Sequence edits in a minibinder against a Bacteroidota peptidase S9 protein

The target was a Bacteroidota protein containing a peptidase S9 prolyl oligopeptidase catalytic domain, and the binder was a 68-residue minibinder.

Target sequence: MELGYADPDHIGMQGHSWGGYQSSFILTQTDMFACTVTGAPVTNLTSMYNILYKNSGTNNQGIFELGQVRMGKGMFDDMQNYIDQSPVHNAPGIKTPFMILHGTIDGAVDWNQGLEFYNAARRLGKNVILLSYPDENHHLANKSNQIDFQIRMKQYFDHYLKGTEAPEWMEKGIKQKDKLYNKAK

Starting binder sequence: MDRPFLEEEDGVYFIVIYFDGLLLIVRTTKKEGLRIVERLRKIFSRNGGSDEEKMNRLFDLIIRELRR

A model of the two together, with the target as the first chain:
């Protein structure tokens, strides 16, 4: 009897914000993961470079050049590197299931970063799920949304790491009505 | 900074690693999990090396153990 290591795809990965960037980029570069969960991911560096950080009103240019991302050069001095380091432009390399968490009013990482990555993966026939939480910013603040995500993420990892049966929402997706219920006026 | 640890649920063992904004969950056996966690804790406890260098050593260790 094998000890549960016969398949190297017994590794799950999760990251949020810059960990969302890291996990999303790693996801495009290797097939060592059984599944990946990315939260509020930066996926298109060429887009994010010029967008204002809405929560503070500052732009992202300095963060990319010198700060957290450490690209070394501005985008207009090294455009190819910004393309090469963007998860969305590396989406064809994805070989493993992944799930995206994103709040629809995220003022730190624009919601379109998650949407663009989702749409690219869908266009390429990849196994991707998008959990969009209406009216949530960079971190889930509503208690019911926090609980909902905890349950779904546990079910997601249980399916791919423990072999449990996939719940209906993983196979059919969340109905559009159910996803947009809290947006109804 | 959380240290790597071994967790059990329903008879299944997992190595849980939080590092540099990433969470890694590695399905394993009890025996191999205890061995790998011990090695990972040595990586995280050393002064010296950047977070990137520690991340590379972490991935190298995990990949090597999974290729067995």
């Amino acid at each position: 009897m094998e000890l549960g290591y016969a398949d190297p795809d017994h590794i799950g990965m999760q990251g949020h914000s810059w960990g969302g960037y890291q996990s999303s980029f790693i996801l495009t570069q290797t097939d060592m993961f059984a599944c990946t969960v990315t939260g509020a991911p930066v996926t298109n560096l060429t887009s994010m470079y010029n967008i204002l950080y809405k929560n503070s009103g500052t732009n992202n240019q300095g963060i990319f050049e010198l700060g957290q991302v450490r690209m070394g050069k501005g985008m207009f001095d090294d455009m190819q590197n910004y393309i090469d380091q963007s998860p969305v432009h590396n989406a064809p390399g994805i070989k493993t299931p992944f799930m995206i968490l994103h709040g629809t009013i995220d003022g730190a990482v624009d919601w379109n970063q998650g949407l663009e990555f989702y749409n690219a993966a869908r266009r390429l026939g990849k196994n991707v799920i998008l959990l969009s939480y209406p009216d949530e910013n960079h971190h889930l603040a509503n208690k019911s949304n926090q609980i909902d995500f905890q349950i779904r993420m546990k079910q997601y990892f249980d399916h791919y790491l423990k072999g449990t049966e996939a719940p209906e929402w993983m196979e059919k997706g969340i109905k559009q009505k159910d996803k947009l219920y809290n947006k109804a006026k | 900074m959380d240290r790597p640890f071994l967790e059990e649920e329903d008879g299944v063992y997992f190595i849980v690693i939080y590092f540099d904004g990433l969470l890694l969950i590695v399905r394993t056996t009890k025996k191999e999990g205890l061995r790998i966690v011990e090695r990972l804790r040595k990586i995280f406890s050393r002064n010296g090396g950047s977070d990137e260098e520690k991340m590379n050593r972490l991935f190298d260790l995990i990949i090597r153990e999974l290729r067995r």

The site comprised the target strand from Ile11 to His16, the loop preceding it, helical residues between Trp18 and Ile26 and between Lys154 and Lys162, and loop residues Met32 and Phe33. The binder's third strand paired with the target strand through backbone hydrogen bonds. All structures and outcomes were computed, not measured, with effects on binding judged from the predicted complexes. Each mutant was compared with the parent sequence, meaning the best design at that point.

Mutant 1. Swapping Ile25 to Leu, Ile36 to Val and Ile63 to Lys gave a stronger predicted binder. In the third strand, Leu25 kept the backbone hydrogen bond to target Gly12 and the nonpolar contact with target Phe157 and Leu161. Lys63, in the second helix, lay against target Met32 as isoleucine had, while position 36 made no lasting contact. These unchanged partners did not explain the gain. All three edits were carried forward.

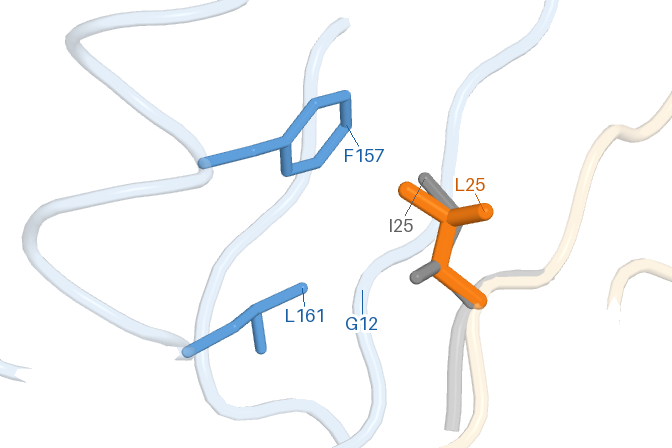
Ile25 to Leu beside target Gly12, Phe157 and Leu161, with the old side chain gray, the new one orange and target residues blue. Throughout, dashed lines are the polar contacts of just the one model drawn; the text goes by what most predictions agree on, which may be fewer bonds.

Mutant 2. For Leu24 to Ile with Asp51 to Asn, the prediction was better binding. Strand residue 24 stayed against target Phe33 but left Met13, and helix residue 51 had no stable target partner in either form. Binder Asp10 also lost its salt bridge to target Lys162. Isoleucine generally favors strands and may have steadied the paired edge, although the edits were not separated. This mutant became the parent sequence.

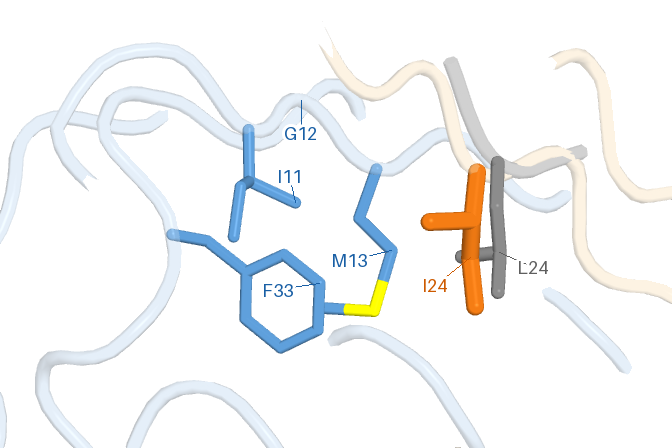
Leu24 to Ile, with target Ile11, Gly12, Met13 and Phe33.

Mutant 3. With Leu22 to Ile and Glu32 to Ser, the complex was expected to be as stable as before. In the third strand, Ile22 retained target Met13 and Gln22 but no longer reached Gly19 or Ser23. Ser32, in the first helix, gave up the contact with target Tyr5. The lost contacts appeared dispensable, and the parent sequence was kept.

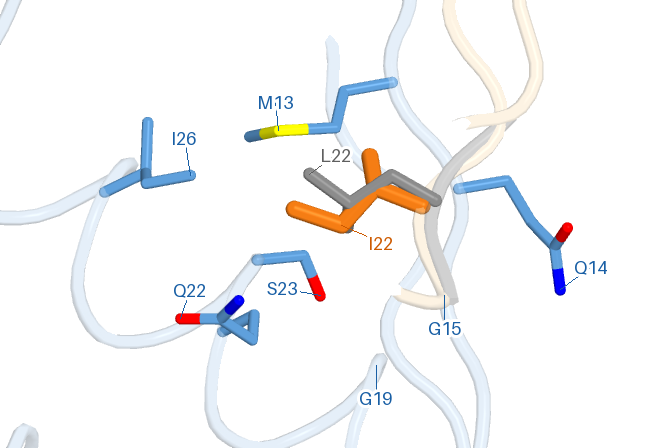
Leu22 to Ile, with target Met13, Gly19, Gln22 and Ser23 among the surrounding residues.

Mutant 4. Introducing Glu9 to Asp and Leu23 to Arg left predicted binding level with the parent sequence. The shorter acid in the first strand still formed salt bridges with target Lys154 and Lys162, and still lay near the like-charged Asp158. Arg23 kept the backbone pairing with target Gln14 and replaced side-chain packing there with a hydrogen bond. Binder Val12 also settled against target Lys162. Neither edit was retained.

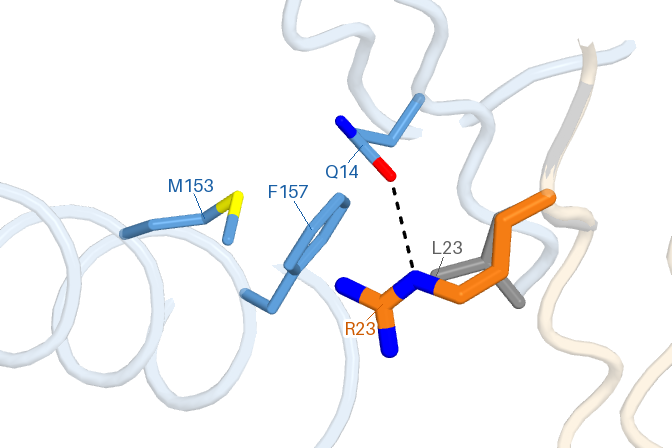
Leu23 to Arg, with target Gln14, Met153 and Phe157.

Mutant 5. For Asp20 to Ala with Glu32 to Tyr, the computed verdict was worse. Loop residue Asp20 had hydrogen-bonded to target Trp18 and Gln22, whereas alanine, lacking a polar side chain, only grazed Gln22. Tyr32 lost the contact with target Tyr5, and binder Asp10 regained its bridge to target Lys162. Because mutant 3 had tolerated losing Tyr5, the missing hydrogen bonds were the likelier cause. The mutant was discarded.

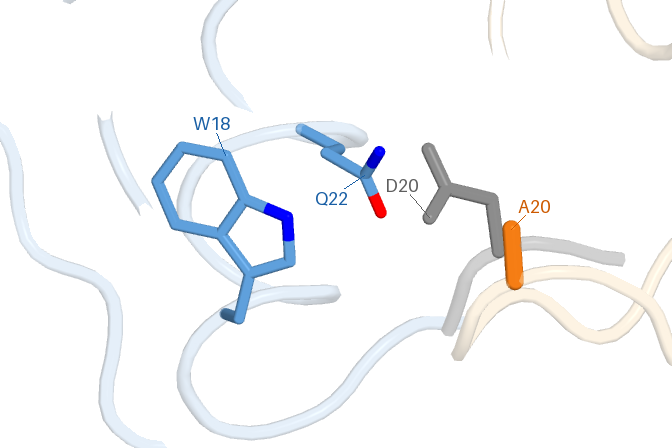
Asp20 to Ala, with target Trp18 and Gln22.

Mutant 6. Given Leu25 to Val, Glu32 to Arg and Glu65 to Ser, the modelled complex was about equally stable. The smaller Val25 preserved the contacts with target Gly12, Phe157 and Leu161. Arg32 exchanged target Tyr5 for a faint contact with Ala6, and Ser65 lost a marginal one with Tyr5. Binder Ile62 gained target Ile11, while binder Asp20 lost its bond to target Trp18, apparently at little cost. The parent sequence stood.

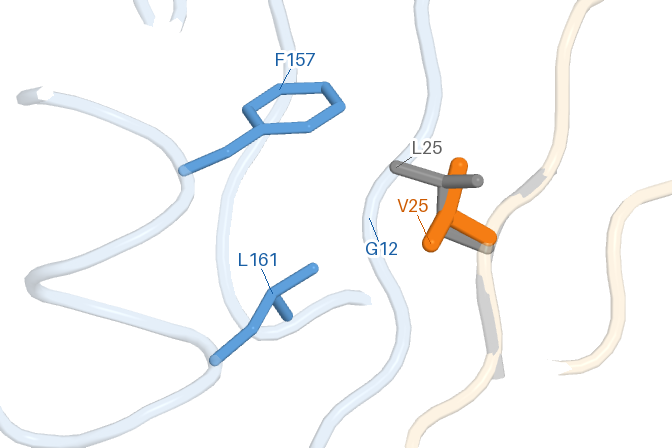
Leu25 to Val, with target Gly12, Phe157 and Leu161.

Mutant 7. Swapping Phe59 to Tyr and Arg67 to Val produced a weaker predicted binder. Phe59, in the second helix, had rested on target Ile26, Met32 and Phe33, but tyrosine retained only Met32. Its hydroxyl may have suited this nonpolar patch poorly. Near the binder's end, Val67 brushed target Pro8 and Ile11. Binder Lys63 also lost target Met32, and binder Asp20 lost target Trp18. The edits were dropped.

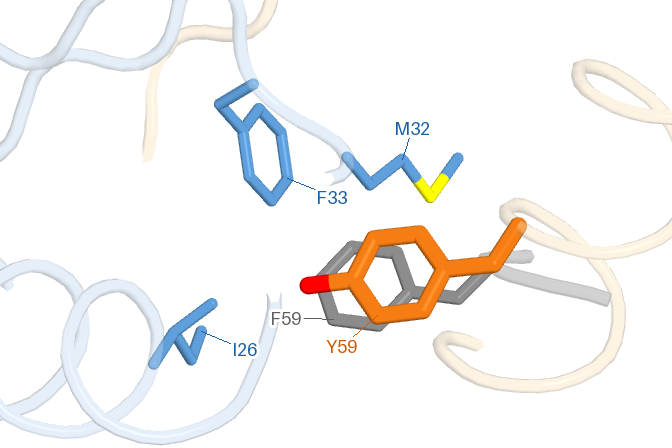
Phe59 to Tyr, with target Ile26, Met32 and Phe33.

Mutant 8. For Leu22 to Trp with Val26 to Leu, the prediction was far worse. In the parent sequence, Leu22 had fitted among target Met13, Gly19, Gln22 and Ser23, and Val26 against target Ile11. The mutant could not be placed reliably on the target, so its contacts were unknown. Both edits enlarged side chains on the pairing strand, suggesting crowding, especially by the bulky indole. Neither was kept.

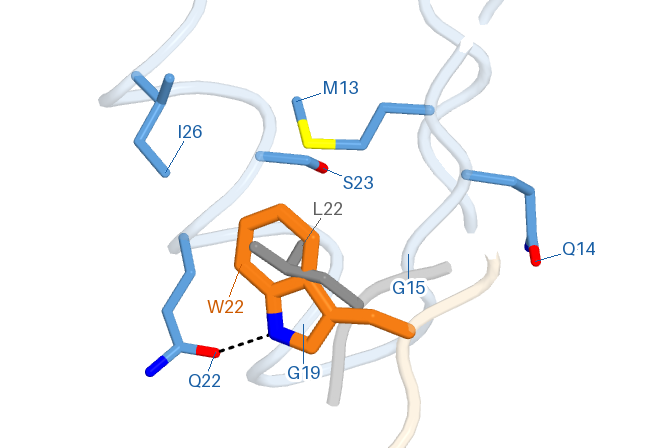
Leu22 to Trp, with target Met13, Gly19, Gln22 and Ser23 among the surrounding residues.

Mutant 9. With Phe14 to Trp and Gly21 to Leu, the complex was predicted to be much less stable. Trp14, in the second strand, still lay against target Leu161 and Lys162. Gly21 had skimmed target Gln14, Gly15, His16 and Gly19, whereas leucine pressed on Trp18 and Gly19. Binder Asp20 lost target Trp18, and binder Glu9 no longer lay close to target Asp158. The loop may have needed glycine's small size or backbone freedom, though Trp14 could also have contributed. The mutant was set aside.

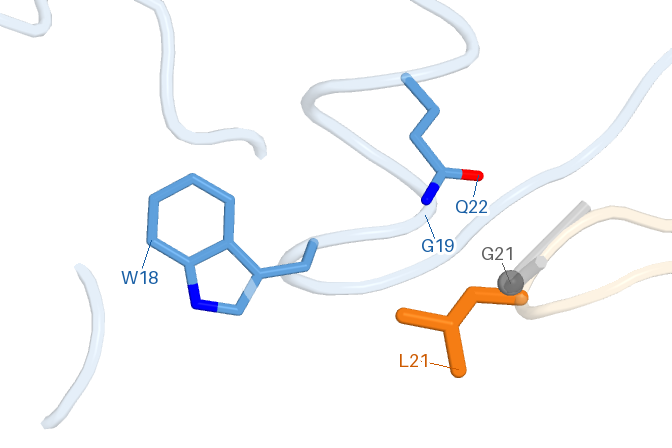
Gly21 to Leu, with target Trp18, Gly19 and Gln22.

Mutant 10. Introducing Arg27 to Leu, Glu32 to Tyr and Phe59 to Tyr yielded a far weaker predicted binder. Leu27 stayed paired with target His10 but lost Asp7 and the hydrogen bond to the Leu161 backbone, which an aliphatic side chain cannot donate. Tyr32 moved from target Tyr5 to Ala6, and Tyr59 again kept only Met32. Both tyrosines had appeared in poorer mutants, so the loss could not be assigned to position 27 alone. The parent sequence was unchanged.

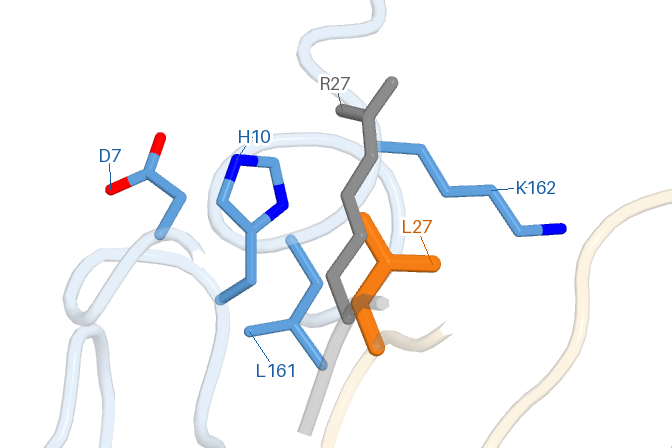
Arg27 to Leu, with target Asp7, His10, Leu161 and Lys162.

Mutant 11. For Leu66 to Phe with Arg67 to His, the computed verdict was better. Leu66, at the end of the second helix, had contacted target Ala6, and Arg67 had lacked a stable partner. Both new residues only grazed target Asp9, and binder Asp20 lost its bond to target Trp18. These sparse contacts did not account for the improvement. Both edits entered the parent sequence.

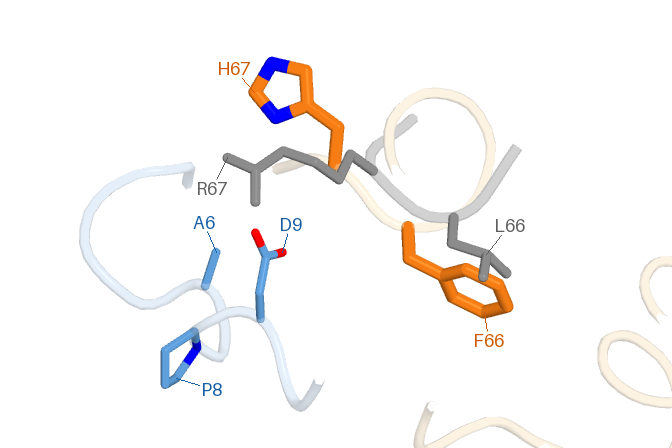
Leu66 to Phe and Arg67 to His, with target Ala6, Pro8 and Asp9.

Mutant 12. Given Phe14 to Leu, Leu23 to Met and His67 to Asp, the complex was expected to be less stable. Leu14 scarcely reached target Leu161 and Lys162, which the aromatic ring had covered. Met23 kept target Gln14 and added Phe157, and binder Glu32 gained target Gly4. Asp67 lost the light contact with target Asp9, possibly through charge repulsion. Reduced packing at position 14 was a plausible but unisolated cause, and the mutant was discarded.

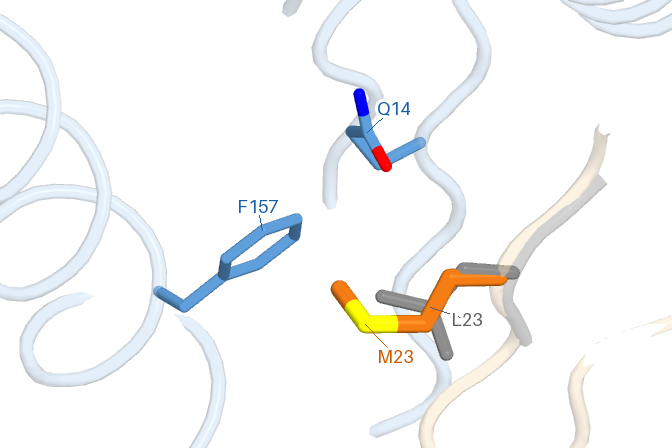
Leu23 to Met, with target Gln14 and Phe157.

Mutant 13. Swapping Leu23 to Arg and Phe59 to Leu gave predicted binding similar to that of the parent sequence. Arg23 again hydrogen-bonded to target Gln14. Leu59 kept target Met32 but lost Ile26 and Phe33, just as tyrosine had. Those lost contacts alone therefore seemed insufficient to explain mutants 7 and 10, where the hydroxyl or the accompanying edits may have mattered more. Neither edit was adopted.

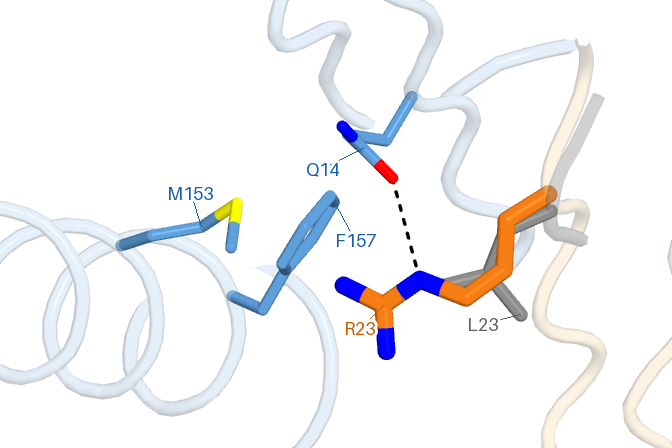
Leu23 to Arg, with target Gln14, Met153 and Phe157.

Mutant 14. For Val12 to Ile with Arg35 to Asp, the prediction was essentially no difference. The longer Ile12, in the second strand, turned a glancing contact with target Lys162 into firmer packing without evident benefit. The charge reversal in the first helix fell at a position with no lasting target contact. The parent sequence was kept.

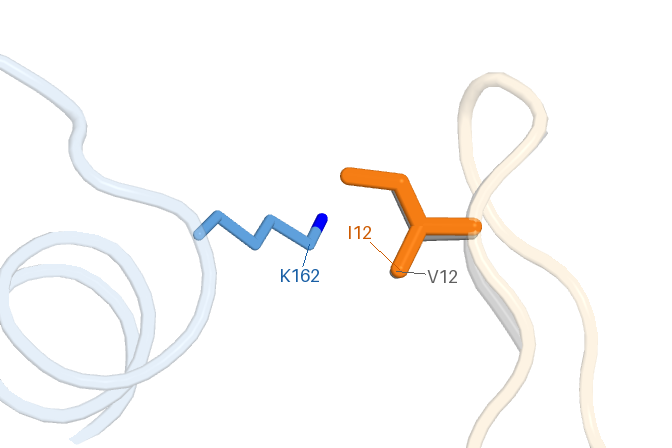
Val12 to Ile, with target Lys162.

Mutant 15. With Val12 to Ile and Arg68 to His, the modelled complex was about as stable as before. Ile12 again lay against target Lys162. The terminal Arg68 had rested on target Pro8 and Asp9 and formed a salt bridge with the latter, all of which histidine lost. That bridge may have contributed little, or Ile12 may have offset its loss. The edits were not carried forward.

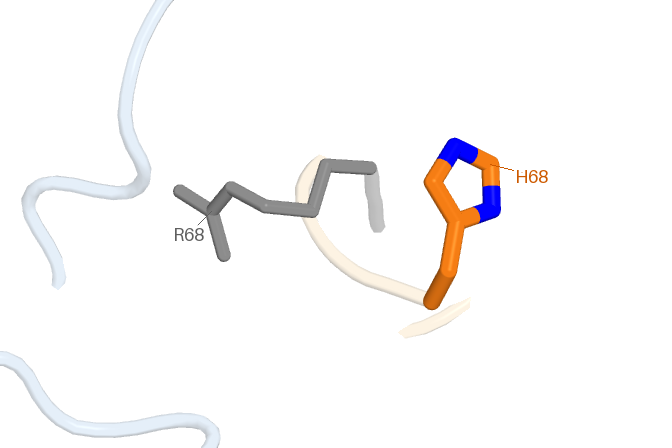
Arg68 to His, with the old binder laid onto the new pose and no target residue close enough to be drawn.

Mutant 16. Introducing Leu23 to Arg and Phe66 to Tyr left predicted binding about the same. Arg23 repeated its hydrogen bond to target Gln14. Tyr66 brushed target Ile11 as well as Asp9, and binder Arg68 gained a backbone hydrogen bond to target Asp9. The extra hydroxyl seemed tolerable at this lightly engaged position. The parent sequence stood.

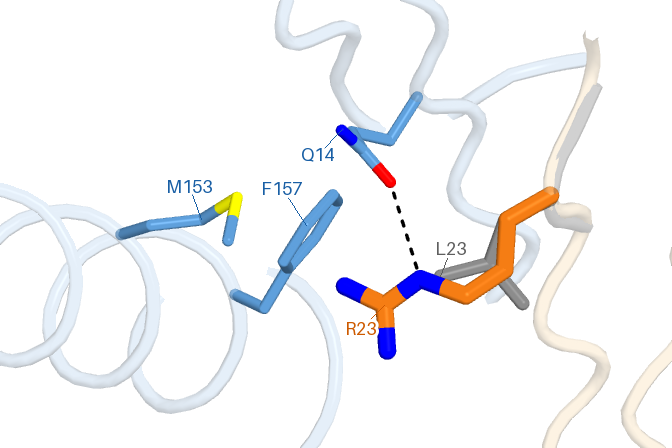
Leu23 to Arg, with target Gln14, Met153 and Phe157.

Mutant 17. For Phe14 to Tyr with Lys63 to Tyr, the computed verdict was worse. Tyr14 still lay against target Leu161 and Lys162, and Tyr63 against target Met32, so the contacts offered no explanation. Every replacement of Phe14 had occurred in a poorer mutant, although always alongside other edits. This mutant was also discarded.

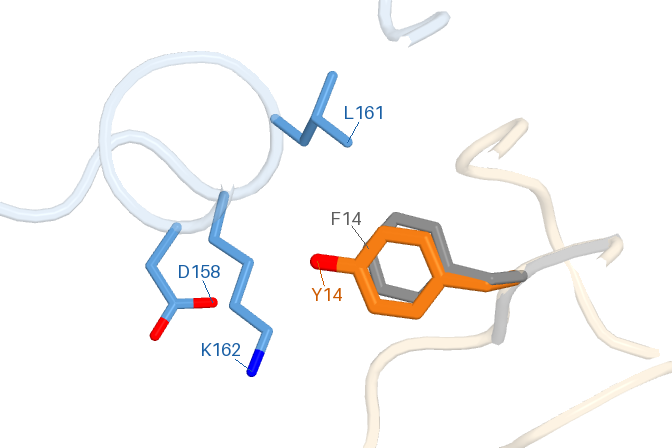
Phe14 to Tyr, with target Asp158, Leu161 and Lys162.

The best design overall was mutant 11, which carried Leu24 to Ile, Ile25 to Leu, Ile36 to Val, Asp51 to Asn, Ile63 to Lys, Leu66 to Phe and Arg67 to His. It was predicted to bind far better than the starting design, and its interface was modelled with confidence.

Final binder sequence: MDRPFLEEEDGVYFIVIYFDGLLILVRTTKKEGLRVVERLRKIFSRNGGSNEEKMNRLFDLIKREFHR

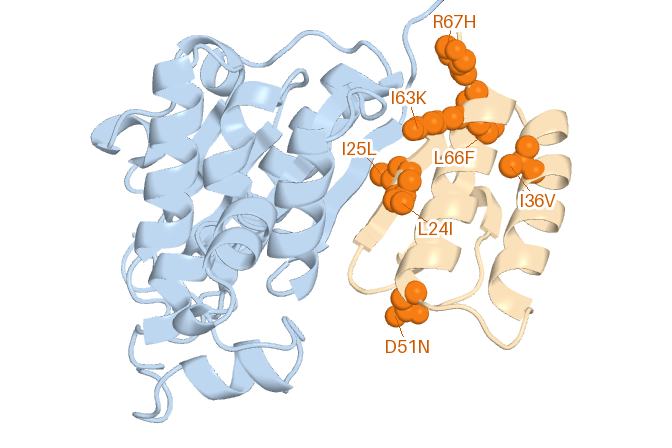
The final complex, with the target pale blue, the binder pale orange and side chains that differ from the start shown as orange spheres.

The predictions favored a binder strand whose residues 23, 25 and 27 paired with target Gln14, Gly12 and His10. Moderate aliphatic side chains suited binder positions 22, 24, 25 and 26, while position 23 accepted leucine or arginine. Around this strand, the favored binder residues were Phe14 against target Leu161 and Lys162, an acid at position 9 near target Lys154 and Lys162, Asp20 bonded to target Gln22, glycine at 21, and Arg27 reaching the target Leu161 backbone. Nonpolar residues at binder positions 59 and 62 covered the patch around target Met32 and Ile11, with phenylalanine or leucine acceptable at 59.

The predictions disfavored added bulk at binder positions 21, 22 and 26, loss of the polar side chains at 20 and 27, tyrosine at 59, and replacement of Phe14. Because every mutant combined edits, these preferences remained inferences about the individual positions.